Interviewer: What is the target, and where does the binder sit on it?

Designer: It is an excinuclease ATPase subunit from Niveibacterium, or possibly one domain of it. A 77-residue helical minibinder lies across a site made mostly of strands and loops. Nothing here is measured in a lab: the structures are predicted, and each effect is judged by computation from the modelled interface.

Interviewer: The target sequence is: MKRQLLLAAMAVSLAAPVCARDTELHLPIQDAMNRADAQAKLNDGVKFYFGKQKYGKVDKSLGDDVANTKTNAFNKSDEEACYWTFLSAMIKLQEKAKKLGADAVVDIESYYKKEPFVSDTEFECHAGGLMAGVALRGRYVKLK

The starting binder sequence is: DFLIELLAIARDNDDDALLRMMNDLILALADDDPDAAGVRRQLRRIMRRLRKHGNSATFRRYLREFQAEVDHWLGDQ

The two are predicted to dock like this:
């Protein structure tokens, strides 16, 4: 069979660049802490103080930490995924506080990708199609 | 939402193995210290299987979004 010359110029589709969705939310800490799952899981003798919330006198400082978490966002609103992911980060802080013998985690701030967001009332969350992410930095202390 | 569309395609084609593979990838990404090479292998297998179900421009965009999402969350370790 004779060679067929395909002179079809390839229609180069100008596909737009694709980036992952990263929606930044600032959500109420009190709403997160008032959820039934949070009350059931964050009820183990460790107090939490965000931003510039006041706490008692410090007897010992037991170090800083960053709890960096992500969870499945499938079949959830961005807010629901964020509340779940915040809880996961708080559980990590609680478990480490317990291991260190701390009474509290203080000066808690959002610290996503090392960018601080300091608030007494809100936390920062990043939501995509697959996952939501929360990072919390805090300091473990024994209170007098 | 690209994930909803890709899962619908798997469901509409009765590809239960693909649905399980996608769920397993999401669980691997949620690990505190994901195995990046392992996750990328899982993604390649999922992508190969997804491509059997479609090839429209919209479908290829969803696949690129899926890839971009996985890369994003692996890079946040």
């Amino acid at each position: 069979m004779k060679r067929q010359l395909l002179l079809a110029a390839m229609a180069v589709s100008l596909a737009a660049p694709v980036c992952a969705r990263d929606t930044e939310l600032h959500l109420p800490i009190q709403d997160a802490m008032n959820r039934a799952d949070a009350q059931a899981k964050l009820n183990d003798g460790v107090k939490f103080y965000f931003g510039k919330q006041k706490y008692g006198k410090v007897d010992k400082s037991l170090g800083d930490d960053v709890a960096n978490t992500k969870t499945n966002a499938f079949n959830k609103s961005d807010e629901e995924a964020c509340y779940w992911t915040f809880l996961s980060a708080m559980i990590k802080l609680q478990e480490k506080a317990k291991k260190l013998g701390a009474d509290a985690v203080v000066d808690i701030e959002s610290y996503y990708k090392k960018e601080p967001f300091v608030s007494d009332t809100e936390f920062e969350c990043h939501a995509g199609g697959l996952m939501a992410g929360v990072a919390l930095r805090g300091r473990y202390v024994k209170l007098k | 939402d690209f994930l909803i569309e890709l899962l619908a395609i798997a469901r509409d084609n009765d590809d239960d193995a693909l649905l399980r593979m996608m769920n397993d990838l999401i669980l691997a990404l949620a690990d505190d210290d994901p195995d990046a090479a392992g996750v990328r292998r899982q993604l390649r297998r999922i992508m190969r299987r997804l491509r059997k179900h479609g090839n429209s421009a919209t479908f290829r965009r969803y696949l690129r979004e899926f890839q971009a999402e996985v890369d994003h969350w692996l890079g946040d370790q």

What happens when binder Asp76 goes to Phe?

Designer: The mutant ranks better and becomes the running best. Asp76, in the binder's tail, hydrogen bonds to target Tyr112 and forms a salt bridge with Lys113. Phe gives up those bonds and lies against target Asn68, Thr69, Lys70, Tyr112 and Gly133. A broad ring covering the strands probably offers more than polar bonds that must compete with water.

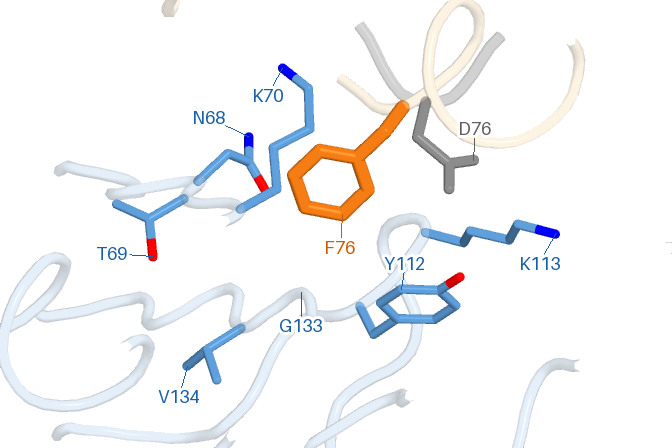
Binder Asp76 to Phe, with the old side chain gray, the new one orange, and target residues including Lys70, Tyr112 and Lys113 blue. The close-ups each come from a single predicted structure, whose polar contacts are dashed; only those that persist from model to model count as bonds in the text.

Interviewer: With Phe76 in place, what about binder Leu7 to Phe?

Designer: It is a better predicted binder, so Phe7 is carried forward. Both side chains reach from helix 1 to target Phe74, and elsewhere binder Ala30 gains a contact with target Met131. Aromatic rings can pair well, but these contacts do not establish the cause.

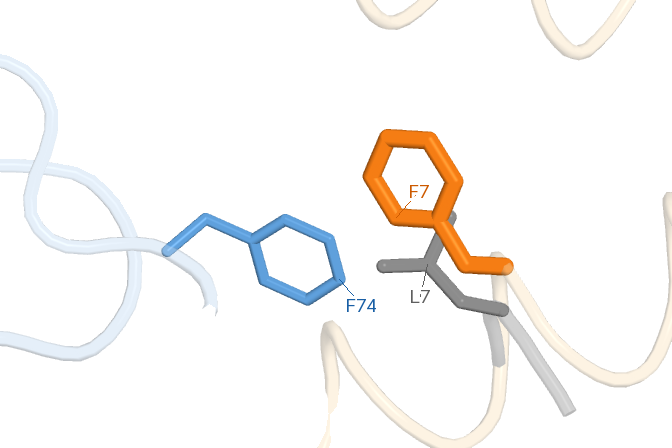
Binder Leu7 to Phe, beside target Phe74.

Interviewer: How does binder Ala68 to Ile fare?

Designer: It ranks worse than the running best. Ala68, on helix 4, touches target Cys19 and Ala20. Ile keeps both and adds target Val18, while binder Ala30 leaves target Met131. A side chain that branches beside the backbone may suit this helix less well, despite the added contact.

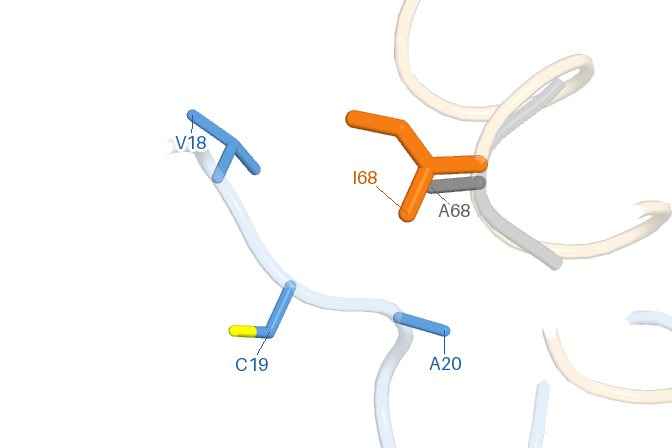
Binder Ala68 to Ile, with target Val18, Cys19 and Ala20.

Interviewer: And next door, binder Glu69 to Arg?

Designer: That mutant is a far poorer predicted binder. Glu69 nestles against target Ala20, Gly128, Gly129 and Leu130, and hydrogen bonds to the backbone of the latter two. With Arg, the binder cannot be placed reliably. The likely reason is that a carboxylate accepts hydrogen bonds from backbone NH groups, whereas Arg is a longer, positively charged donor.

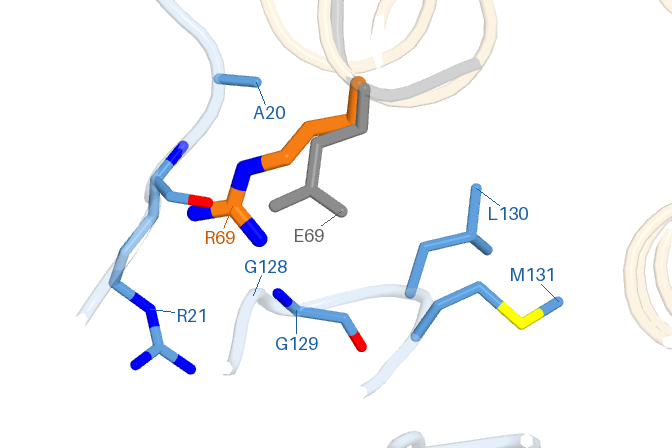
Binder Glu69 to Arg, laid onto the earlier design's pose near target Gly128, Gly129 and Leu130.

Interviewer: What about binder Glu69 to Ile?

Designer: It also ranks far worse, and its position on the target is uncertain. Ile has no polar group on its side chain, so it presumably leaves the backbone of the target loop without a partner.

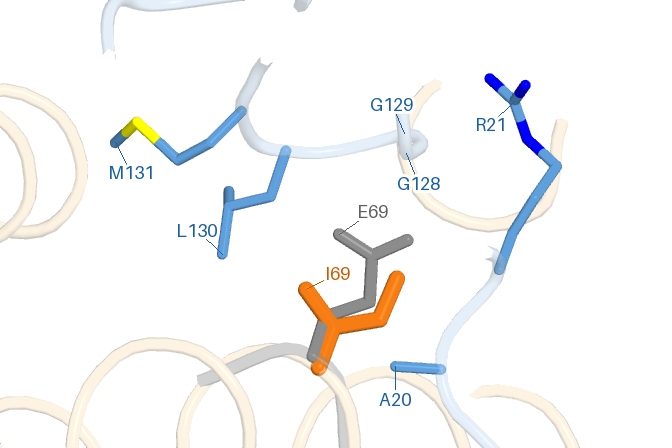
Binder Glu69 to Ile, overlaid on the earlier design's pose with target Ala20, Gly129 and Leu130.

Interviewer: Back on helix 1, what does binder Phe7 to Ser do?

Designer: The ranking is about the same, and Phe7 stays. Ser only grazes target Phe74, and binder Ala30 loses target Met131. Neither contact therefore seems essential, which leaves the advantage of Phe over Leu unexplained.

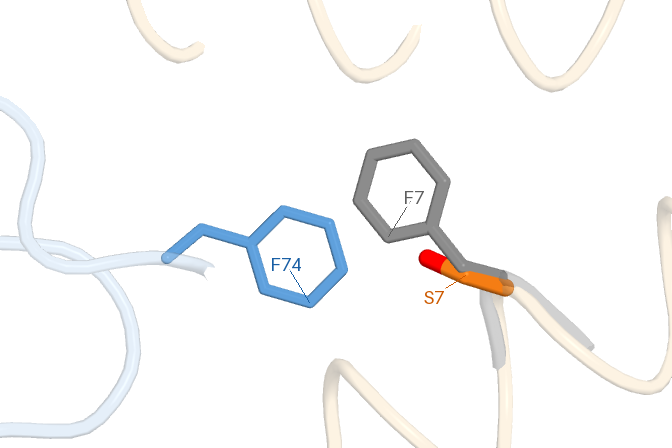
Binder Phe7 to Ser, next to target Phe74.

Interviewer: How about binder Glu69 to Tyr?

Designer: This one ranks far worse, with no dependable bound arrangement. Tyr can hydrogen bond, but a neutral hydroxyl at the end of a bulky ring probably cannot reproduce Glu's hold on target Gly129 and Leu130.

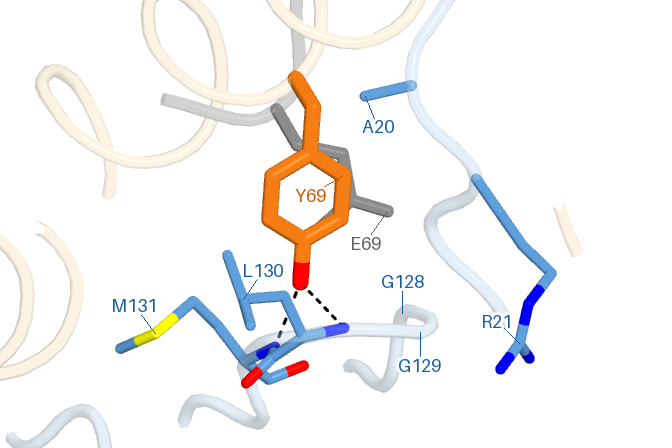
Binder Glu69 to Tyr, with target Ala20, Arg21 and Gly128 through Met131.

Interviewer: What comes of binder Leu29 to Tyr?

Designer: A far poorer predicted binder. Leu29, on helix 2, rests on target Met131 while its backbone hydrogen bonds to target Lys70. Tyr still meets Met131, but that bond disappears, as does the one from binder Asp31 to the same lysine. Binder Ala30 and Phe66 lose contacts, while binder Leu3, Ile26 and Ala68 gain others. The larger ring seems to shift how the binder sits.

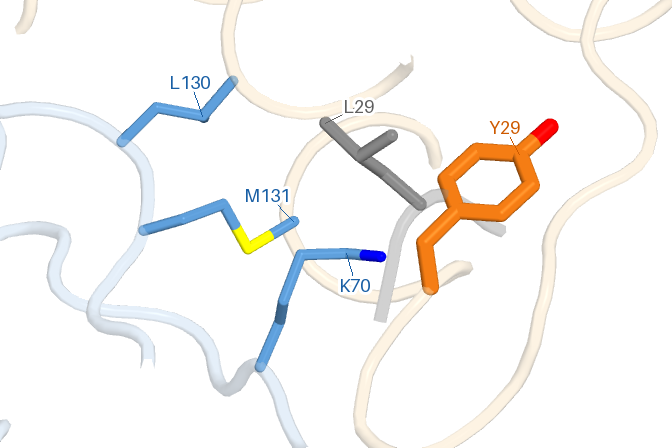
Binder Leu29 to Tyr, with target Lys70, Leu130 and Met131.

Interviewer: Suppose binder Phe66 goes to Trp and Ala68 to Asn together?

Designer: The pair ranks far worse. Phe66 sits against target Leu130, which Trp hardly reaches, and Asn68 keeps target Ala20 but loses Cys19. Along the same helix, binder Arg64 and Glu65 leave target Val18, and binder His72 loses its hydrogen bond to target Tyr112. Helix 4 appears to loosen, though neither substitution can be blamed alone.

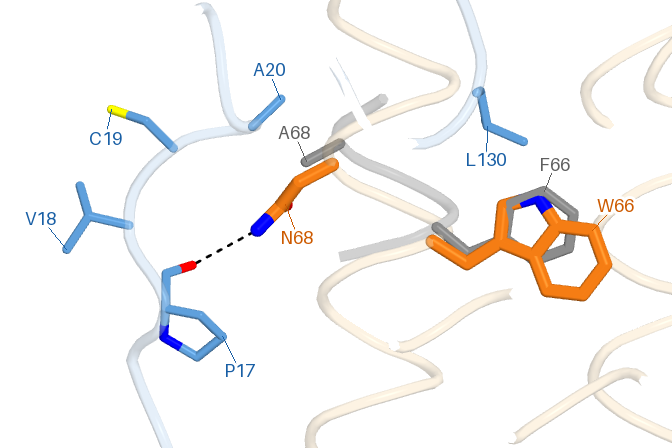
Binder Phe66 to Trp and Ala68 to Asn, with target Val18, Cys19, Ala20 and Leu130.

Interviewer: What about binder Trp73 to Phe?

Designer: It is a far poorer predicted binder. Trp73, on helix 4, spans target Lys70, Met131, Ala132 and Gly133, whereas the Phe mutant has no trustworthy placement. Ala and Gly leave a strand surface open to a large, flat ring, and Phe may be too small to cover it.

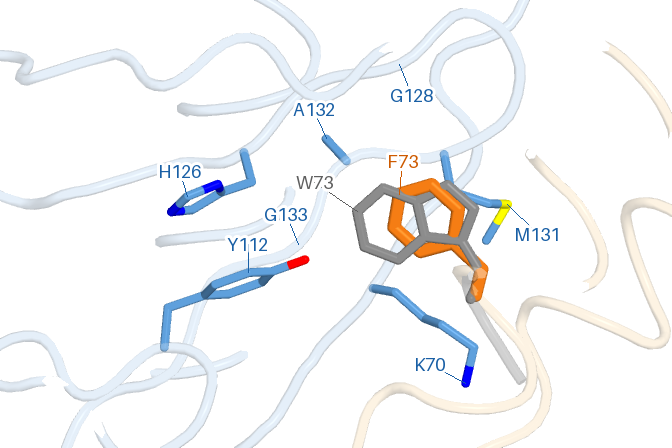
Binder Trp73 to Phe, with target residues including Lys70, Met131, Ala132 and Gly133.

Interviewer: And binder Arg64 to Trp?

Designer: It ranks about level with the running best, so Arg64 remains. Either side chain reaches from helix 4 to target Val18. That such different residues fare alike suggests a tolerant position.

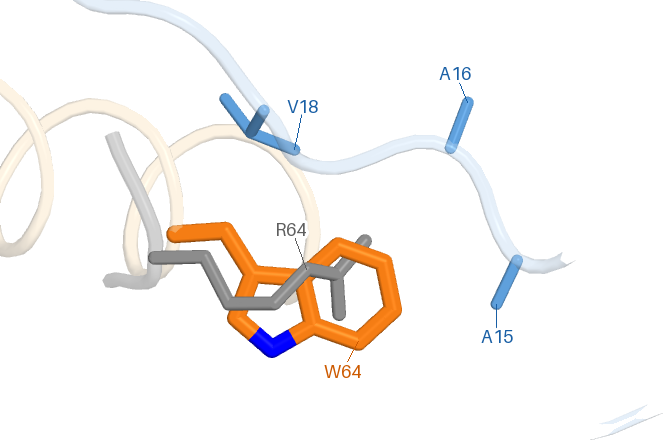
Binder Arg64 to Trp, near target Ala15, Ala16 and Val18.

Interviewer: How do binder Ala30 to Leu and Glu69 to Leu do in combination?

Designer: They rank far worse. In the running best, Ala30 on helix 2 touches target Met131 and Glu69 bonds to the target loop, but the mutant's placement is too uncertain to read contacts from. Losing the carboxylate could be enough, judging by the other Glu69 mutants. The effect of Leu30 itself is unknown.

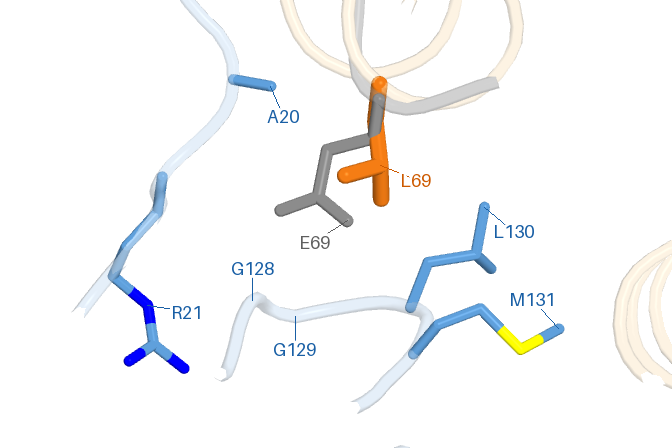
Binder Glu69 to Leu, laid onto the earlier design's pose beside target Gly129, Leu130 and Met131.

Interviewer: What if binder Glu69 to Tyr comes with Gln77 to Asn?

Designer: That too is a far poorer predicted binder, and it finds no reliable position on the target. Gln77, at the binder's tip, makes a backbone hydrogen bond to target Asn68 in the running best. Tyr69 already ranks far worse alone, so all this shows about Asn77 is that it brings no rescue.

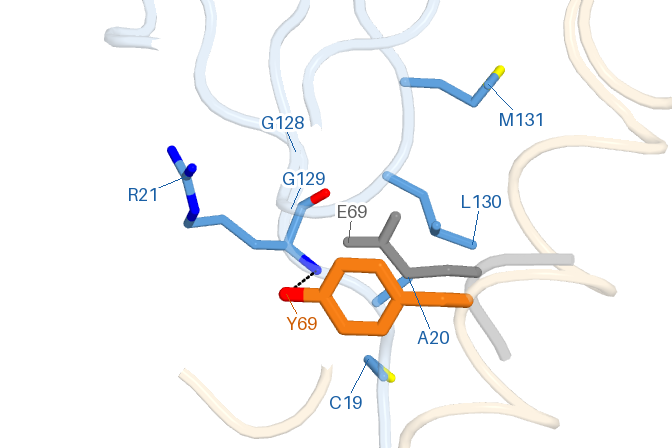
Binder Glu69 to Tyr, with target Cys19 through Arg21 and Gly128 through Met131.

Interviewer: What does binder Pro34 to Trp do?

Designer: The mutant ranks worse. Both residues merely brush target Lys70 from a binder loop. Yet binder Asp31 loses its backbone bond to that lysine, and binder Ala30 and Glu69 lose packing against target Met131 and Gly129, respectively. Proline's rigidity may help hold the loop in a useful shape.

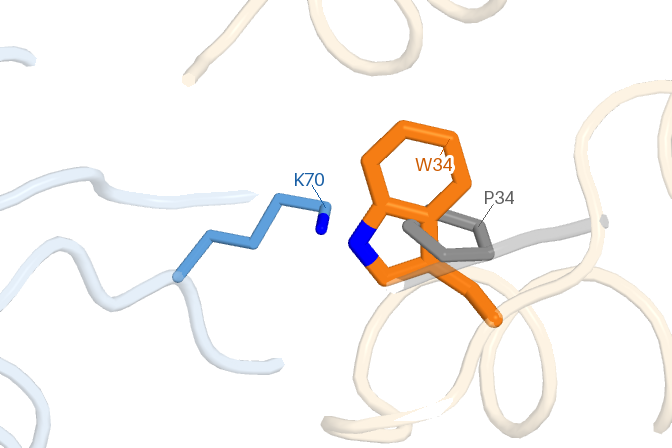
Binder Pro34 to Trp, near target Lys70.

Interviewer: In that same loop, what about binder Asp31 to Asn?

Designer: The ranking hardly moves, and Asp31 is kept. Both residues hydrogen bond to target Lys70 through their backbone, which is probably why removing the side chain's charge matters little.

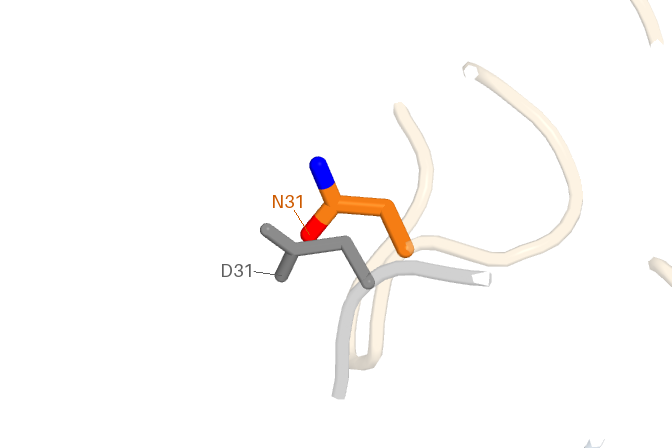
Binder Asp31 to Asn, with no target residue close enough to be drawn.

Interviewer: How does binder Phe76 to Gly compare?

Designer: It is a poorer predicted binder. The ring's contacts with target Asn68, Thr69, Lys70, Tyr112 and Gly133 give way to a faint touch on Lys113. Binder Gln77 now meets target Tyr112, but binder His72 loses its bond there, and binder Ala30 parts from target Met131. This supports the idea that the patch favors a covering ring.

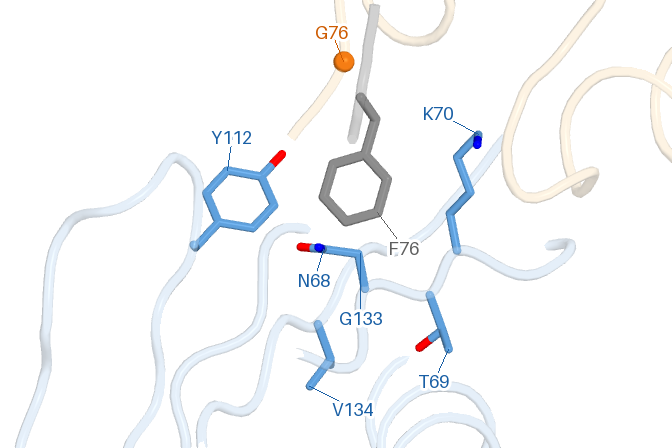
Binder Phe76 to Gly, with target Asn68, Thr69, Lys70, Tyr112 and Gly133.

Interviewer: What about binder Phe2 to Tyr together with Ala68 to Trp?

Designer: The mutant ranks better, and both substitutions join the running best. Phe2 has no consistent contact, whereas Tyr2 reaches from helix 1 to target Ala20. Trp68 keeps target Cys19 and Ala20 and adds Val18. Binder Asp1 gains a salt bridge with target Arg21, and binder Glu69 a hydrogen bond to the backbone of target Met131, although binder Ala30 and His72 lose packing contacts. Fuller coverage of the loop around target Ala20 may be the benefit, but the credit cannot be divided between the substitutions.

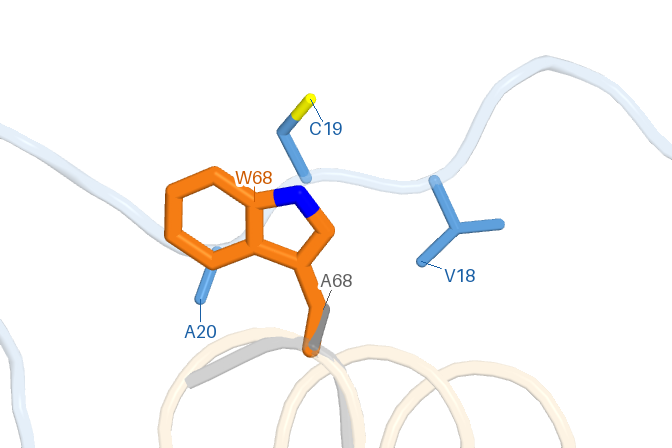
Binder Ala68 to Trp, with target Val18, Cys19 and Ala20.

Interviewer: And binder Leu3 to Ala?

Designer: It ranks much the same, so Leu3 stays. Leu, on helix 1, touches target Phe74 and Leu130, while Ala touches Phe74 and Gly129. Binder Leu29 also loses its contact with target Leu130. The longer side chain appears dispensable here.

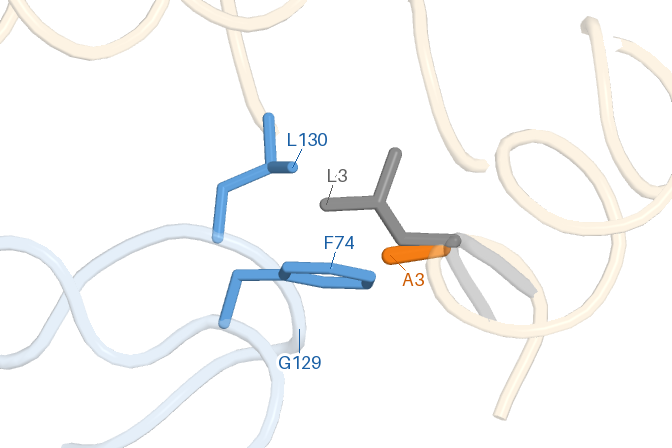
Binder Leu3 to Ala, with target Phe74, Gly129 and Leu130.

Interviewer: Which design is best overall?

Designer: The one combining Phe2 to Tyr, Leu7 to Phe, Ala68 to Trp and Asp76 to Phe. It ranks far better than the start, and its interface is predicted with confidence.

Its sequence is: DYLIELFAIARDNDDDALLRMMNDLILALADDDPDAAGVRRQLRRIMRRLRKHGNSATFRRYLREFQWEVDHWLGFQ

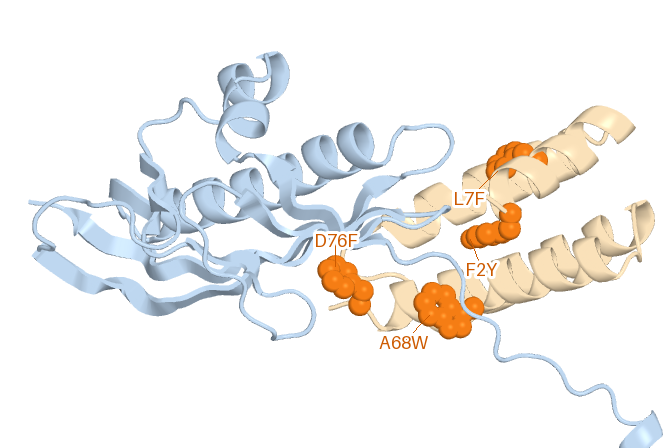
The whole final complex, with the target pale blue, the binder pale orange, and side chains that differ from the start as orange spheres.

Interviewer: So what does this target want from a binder?

Designer: The predictions favor an interface carried by the binder's helix 4 and tail. At binder position 69 they favor Glu, bonding to the target backbone from Gly129 to Met131. At 73 they favor Trp lying across the strands, and at 76 a ring such as Phe against target Lys70 and Tyr112. Binder Tyr2 and Trp68 are favored as a pair around target Ala20. From helix 2, binder Leu29 suits target Met131, and both it and binder Pro34 seem to preserve backbone bonding to target Lys70. Binder positions 3, 31 and 64 tolerate the substitutions tried, and at 7 Ser does about as well as Phe.

In the binder, the predictions argue most strongly against replacing Glu69, shrinking Trp73 to Phe, putting Tyr at 29, or combining Trp66 with Asn68. They also disfavor Ile at 68, Trp at 34, and removing the ring at 76.